The target is a bacterial regulatory protein of the TetR family, from Mycobacterium. The site is mainly helical, with an adjoining loop, and mixes many arginines with a few acidic and hydrophobic residues.

Target sequence: MCLRVNDGPLVRDALEDRQALRRDRLIAAGVQLLGDERGPAVTVRAVCRKAGLTERYFYESFADRDEFVRAVYDDVCTRAMSTLMSATTPGRPSSGSSR

The starting antibody Fv: VH: QVQLVQSGAEVKKPGSSVKVSCKASGGTFNTRLISWVRQAPGQGLEWMGWIHPRSGRTNYAQKFQGRVIITADESSNTAYMELNSLKSEDTAVYYCAKEPFLETDPNSNDITLALDIWGQGTMVTVSS VL: DIVLTQTPLSLPVSLGDQASISCRSSQSLVDSDGNNLLHWYLQKPGQSPKLLIYKASNRASGVPDRFSGSGSGTDFTLKISRVEAEDLGVYFCSQDLSLSNVTFGAGTKLELK

All structures and binding effects here are computed, and none has been measured. Numbering runs sequentially along each chain. H: and L: mark the binder's heavy and light chains, and residues without a prefix belong to the target.

The first candidate changes L to I at position L:99, in CDR-L3, and is expected to bind about as well as the start. Leucine rests against R18, while isoleucine also reaches D17 and L21. The wider contact brings no predicted benefit, so the start remains the running best.

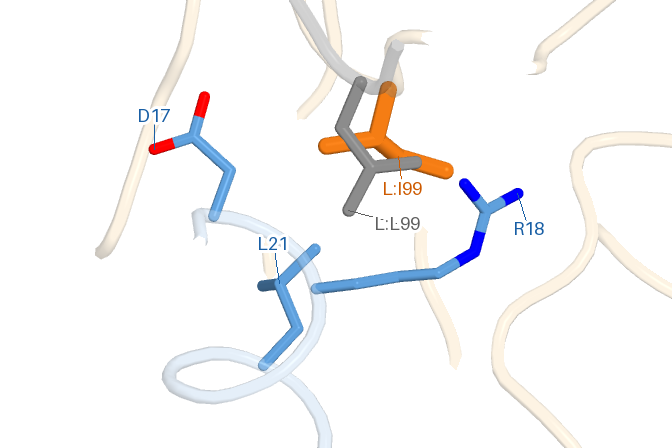
L to I at L:99 beside D17, R18 and L21, with the old side chain gray, the new one orange and the target blue. The close-ups each come from a single predicted structure, whose polar contacts are dashed; the text counts only contacts that most of the models share.

The next candidate changes R to Y at positions H:32 (CDR-H1) and H:54 (CDR-H2), and is expected to be a stronger binder. H:R32 hydrogen-bonds to the K50 backbone but lies against the like-charged R25, which tyrosine only grazes. H:R54 forms a salt bridge with D75 but crowds R79. H:Y54 hydrogen-bonds to D75, keeps the contacts with A28, V31 and R79, and adds I27. Relief of repulsion may explain the gain, though neither change is tested alone. This becomes the running best.

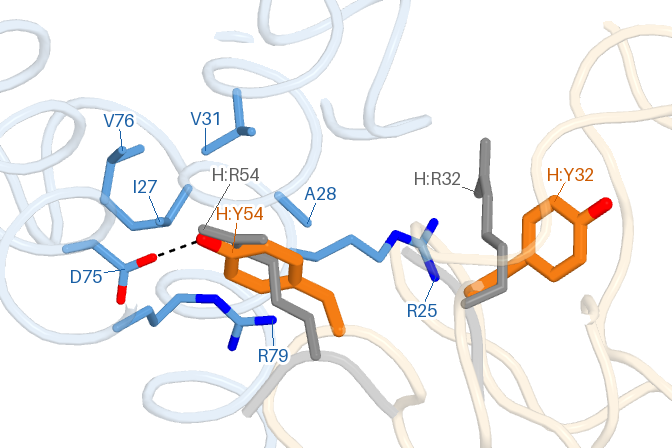
R to Y at H:32 and H:54, with R25, I27, A28, V31, D75 and R79.

Changing Y to R at position H:54, D to R at H:110 (CDR-H3) and L to D at L:97 (CDR-L3) gives what is expected to be a far weaker binder. Beforehand, H:Y54 bonds to D75, H:D110 pairs with R22, and the L:L97 backbone bonds to R18. Afterwards no reliable binding arrangement emerges, so the new contacts are unknown. Reversing the charge opposite R22 is a plausible but unproven cause, and all three changes are dropped.

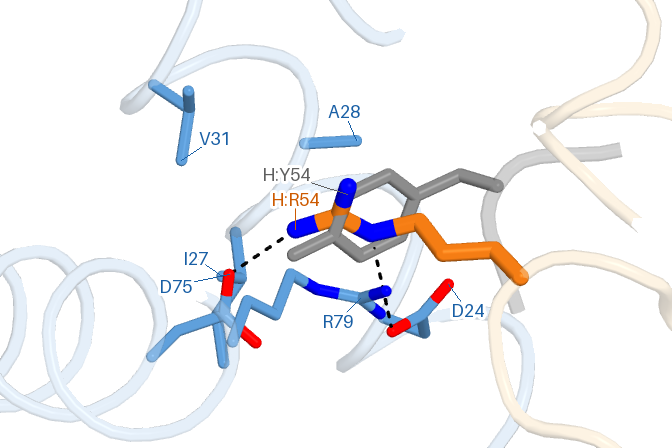
Y to R at H:54, with A28, V31, D75 and R79.

With E to K at position H:99, in CDR-H3, the candidate is expected to be a far weaker binder. Glutamate forms a salt bridge with R25, whereas lysine puts a positive charge beside it. H:N109 also loses its backbone bond to T54. Trading attraction for repulsion is the likely cost, and the glutamate stays.

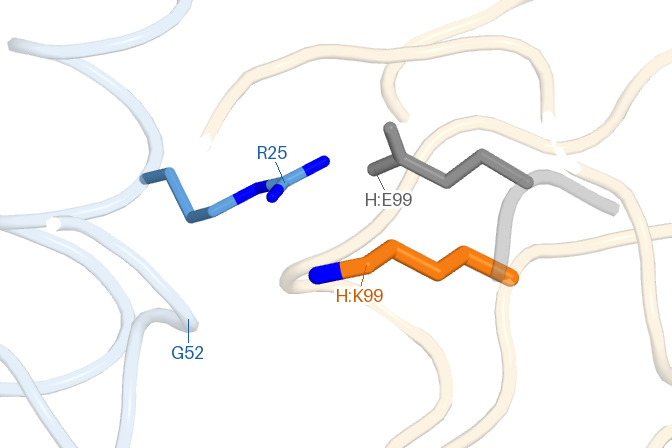
E to K at H:99, near R25 and G52.

D to E at position L:33, in CDR-L1, leaves predicted binding about level. The longer acid keeps the salt bridge with R56 but loses the hydrogen bond to Y57, while CDR-H3 gains contacts with R25, A51 and G52. Either acid seems to suit R56, and the running best stands.

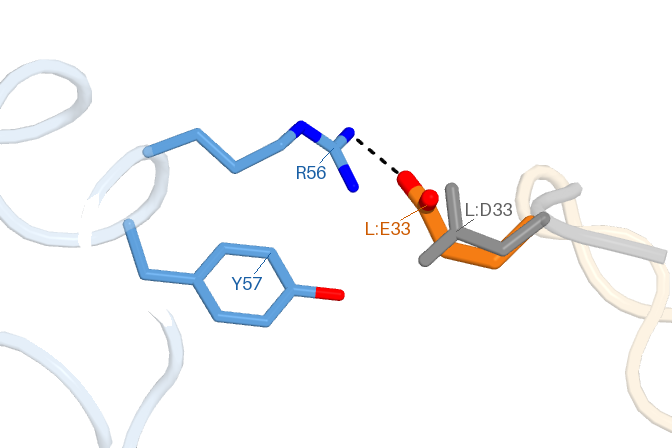
D to E at L:33, beside R56 and Y57.

A candidate with Y to F at position H:32, L to F at H:33 (CDR-H1) and N to R at H:59 (CDR-H2) is expected to be neither stronger nor weaker. H:F32 settles against R25 and A51, H:F33 meets L21 as leucine does, and H:R59 trades a faint contact with E16 for a salt bridge with D17. However, H:H52 leaves L21 and H:S55 loses its bond to D24. Gains and losses may cancel, and nothing is kept.

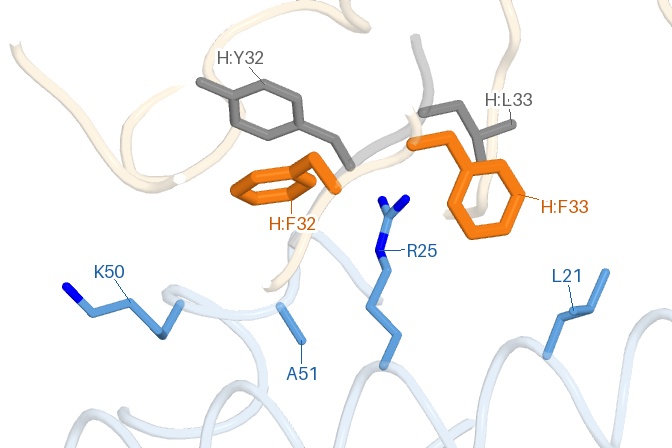
Y to F at H:32 and L to F at H:33, with L21, R25, K50 and A51.

T to E at position H:31, in CDR-H1, together with E to Q at H:99, is expected to yield a weaker binder. H:T31 skims R25, Q32 and K50, but the glutamate finds no lasting partner. Neutral H:Q99 loses the R25 salt bridge. The binder shifts, pulling H:Y54 off I27, V31 and D75. This fits a need for an acid at H:99, although H:31 may share the blame. Both changes are discarded.

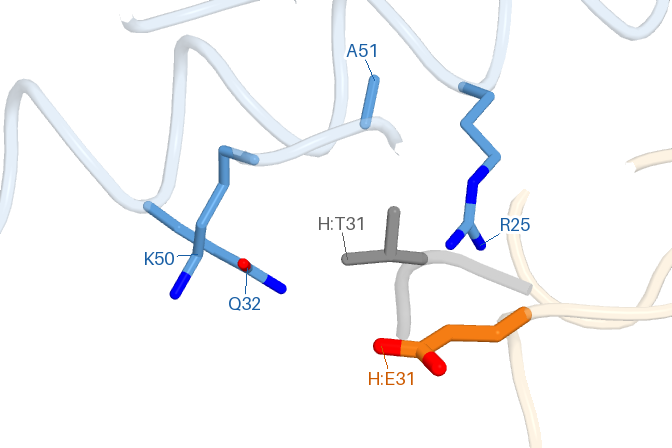
T to E at H:31, near R25, Q32 and K50.

After L to T at position H:33, the candidate is expected to be a stronger binder. Both side chains lie against L21, but with threonine present, L:L99 also reaches L21 and H:R57 reaches A20. Perhaps the smaller residue lets its neighbors settle closer to the helix. The running best now carries H:T33.

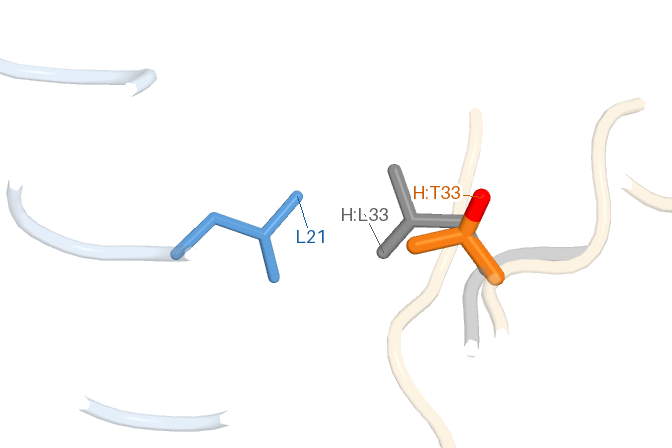
L to T at H:33 beside L21, with the old binder overlaid on the new pose.

Little difference in binding is expected from S to A at position L:98 with L to I at L:99, both in CDR-L3. Serine brushes A14 and R18, and alanine only A14. Isoleucine adds D17 to the existing contacts with R18 and L21. This edge of the interface appears tolerant of conservative changes, and neither is carried forward.

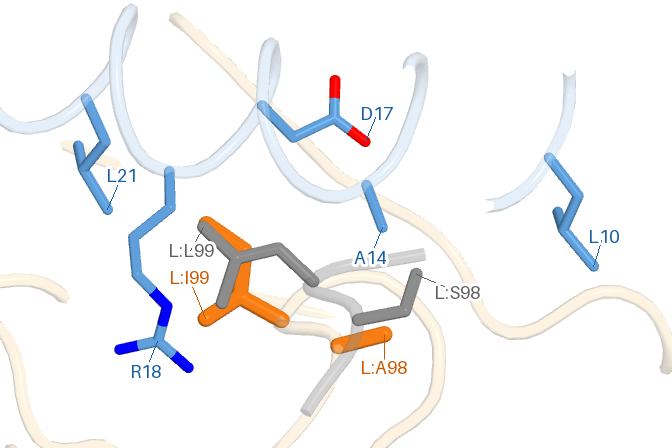
S to A at L:98 and L to I at L:99, with A14, D17, R18 and L21.

The candidate with D to G at position H:110 is expected to be a weaker binder. Aspartate pairs with R22, hydrogen-bonds and packs with Y57, and makes a backbone bond to G52. Glycine keeps only glancing contacts, and neighboring H:N109 loses its bond to T54. The aspartate probably anchors this loop, and it stays.

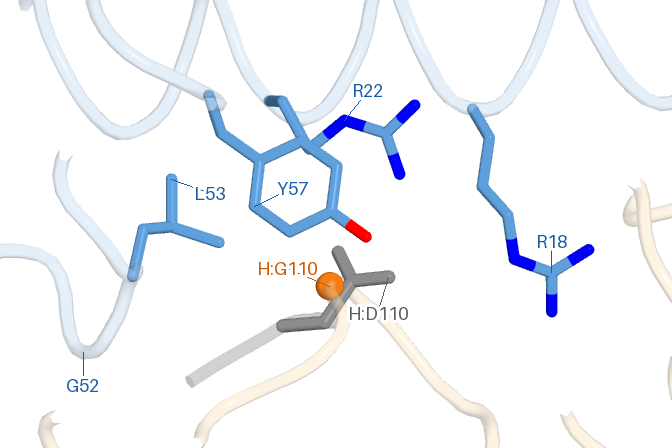
D to G at H:110, with R22, G52, L53 and Y57.

Y to L at position H:54, with L to V at L:97, is expected to give a comparable binder. Valine preserves the backbone bond to R18. H:L54 leaves V31, D75 and R79 and lies against A28, A29 and Q32. The binder shifts, losing contacts at L21 and D24 while gaining others at G52, L53 and Y57, which may compensate. The running best is unchanged.

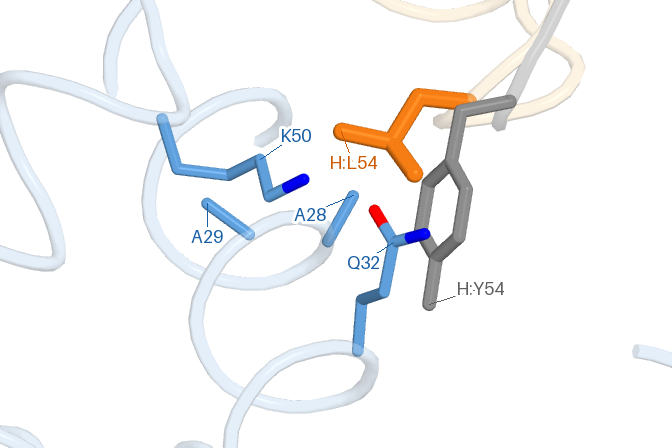
Y to L at H:54 near A28, A29 and Q32, with the old binder overlaid on the new pose.

Another candidate changes N to S at position H:30 (CDR-H1), Y to R at H:54 and N to D at H:109 (CDR-H3), and is expected to bind about equally well. H:30 loses its hydrogen bond to Q32, but H:T31 gains one. H:R54 forms a salt bridge with D75 while sitting near the like-charged R79, and H:D109 keeps the backbone bond to T54. Arginine at H:54 thus seems tolerable in this company, though none of the changes is adopted.

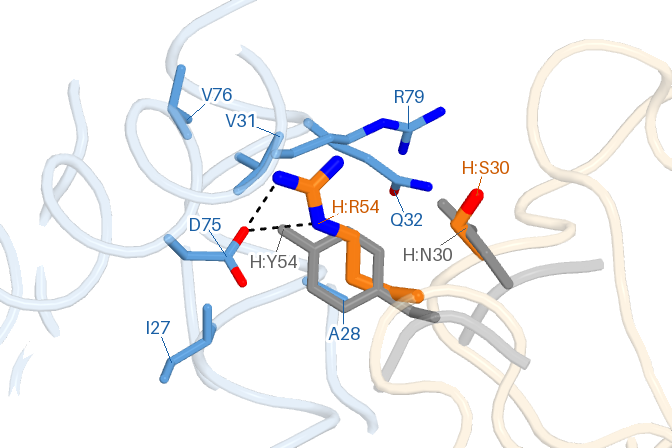
Y to R at H:54 and N to S at H:30, with A28, V31, Q32, D75 and R79.

Predicted binding also holds steady with N to D at position H:30, plus F to E at H:101 and S to D at H:108 in CDR-H3. These give up, respectively, a hydrogen bond to Q32, packing against R25 and a bond to the G52 backbone. None of the new acids forms a salt bridge, though H:T31 and H:Y32 pick up contacts with R25. Extra negative charge alone seems insufficient, and the running best stands.

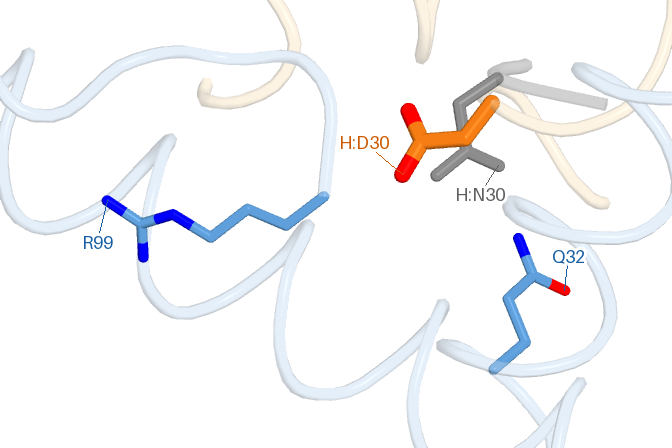
N to D at H:30, with Q32 and R99.

A far weaker binder is expected from D to Y at position H:110 with D to M at L:33. H:Y110 abandons R22 and Y57 for R18. L:M33 loses the R56 salt bridge and the Y57 hydrogen bond, and the binder shifts. Removing both charge pairs probably loosens this side of the interface, so both aspartates stay.

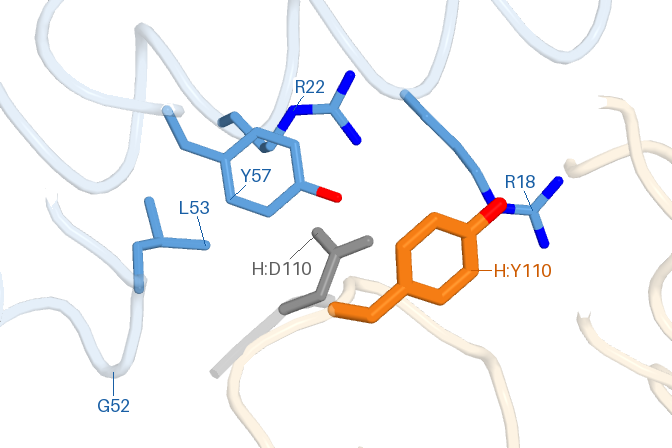
D to Y at H:110, with R18, R22 and Y57.

Combining N to D at position H:30 with P to S at H:106 and D to G at H:116, both in CDR-H3, is expected to make a stronger binder. H:D30 gives up the Q32 bond and only brushes Q32 and K50. H:S106 grazes T54, where proline has no lasting contact, and H:116 has none before or after. Elsewhere, H:T31 bonds to the K50 backbone, H:Y32 meets R25 and H:N109 meets L53. The changed residues' own contacts do not explain the gain, which may come from altered loop shape. All three enter the running best.

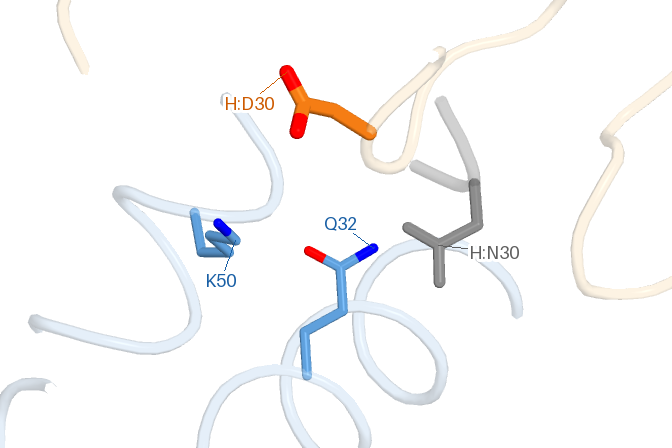
N to D at H:30 near Q32 and K50, with the old binder overlaid on the new pose.

With H to Y at position H:52 (CDR-H2) and T to V at H:104 (CDR-H3), the candidate is expected to be a weaker binder. Tyrosine meets L21, D24 and R25 just as histidine does, and neither residue at H:104 has a lasting contact. However, H:T31 loses A28, A29 and its bond to K50. The larger ring may displace CDR-H1, though it is not tested alone. Neither change is kept.

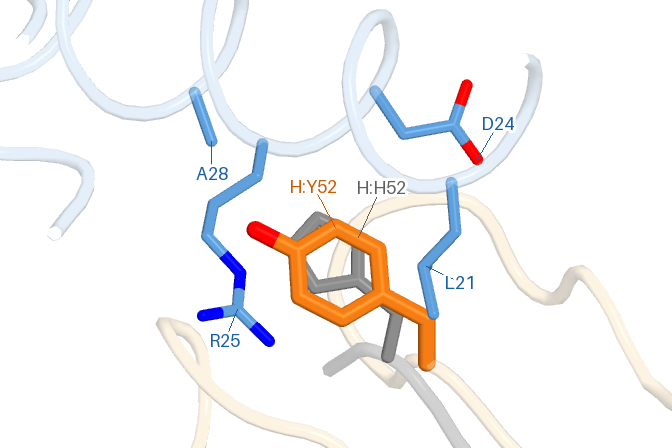
H to Y at H:52, with L21, D24, R25 and A28.

The overall best design carries H:D30, H:Y32, H:T33, H:Y54, H:S106 and H:G116. It is expected to be a far stronger binder than the start, and its interface is modelled with confidence.

Its sequence: VH: QVQLVQSGAEVKKPGSSVKVSCKASGGTFDTYTISWVRQAPGQGLEWMGWIHPYSGRTNYAQKFQGRVIITADESSNTAYMELNSLKSEDTAVYYCAKEPFLETDSNSNDITLALGIWGQGTMVTVSS VL: DIVLTQTPLSLPVSLGDQASISCRSSQSLVDSDGNNLLHWYLQKPGQSPKLLIYKASNRASGVPDRFSGSGSGTDFTLKISRVEAEDLGVYFCSQDLSLSNVTFGAGTKLELK

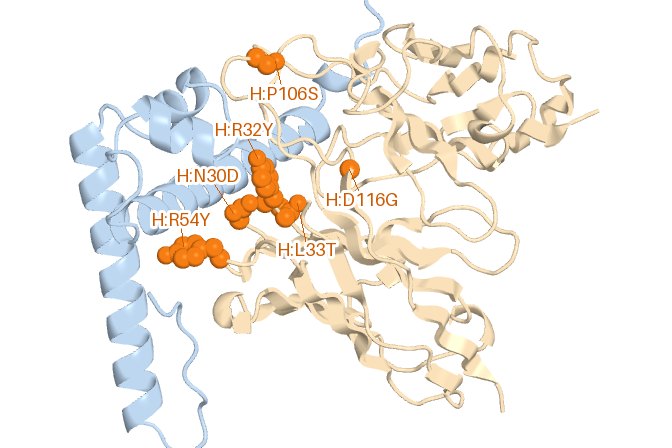
The final complex, with the target pale blue, the binder pale orange and side chains that differ from the start as orange spheres.

Against this target, the predictions favor acids placed directly opposite its arginines, above all H:E99 at R25 and H:D110 at R22, with either acid at L:33 facing R56. L:D96 pairs with R18 and H:R57 with D24, though neither is varied. Around L21, the predictions favor a small threonine at H:33 among the packing residues H:W50, H:H52, H:I111 and L:L99. An uncharged aromatic suits H:32 beside R25, and tyrosine at H:54 spans A28, V31, D75 and R79, although leucine and arginine are tolerated there in some combinations. The changes to avoid are those that remove or reverse the paired acids, and possibly added bulk at H:52, while extra acids without a partner offer no clear predicted benefit.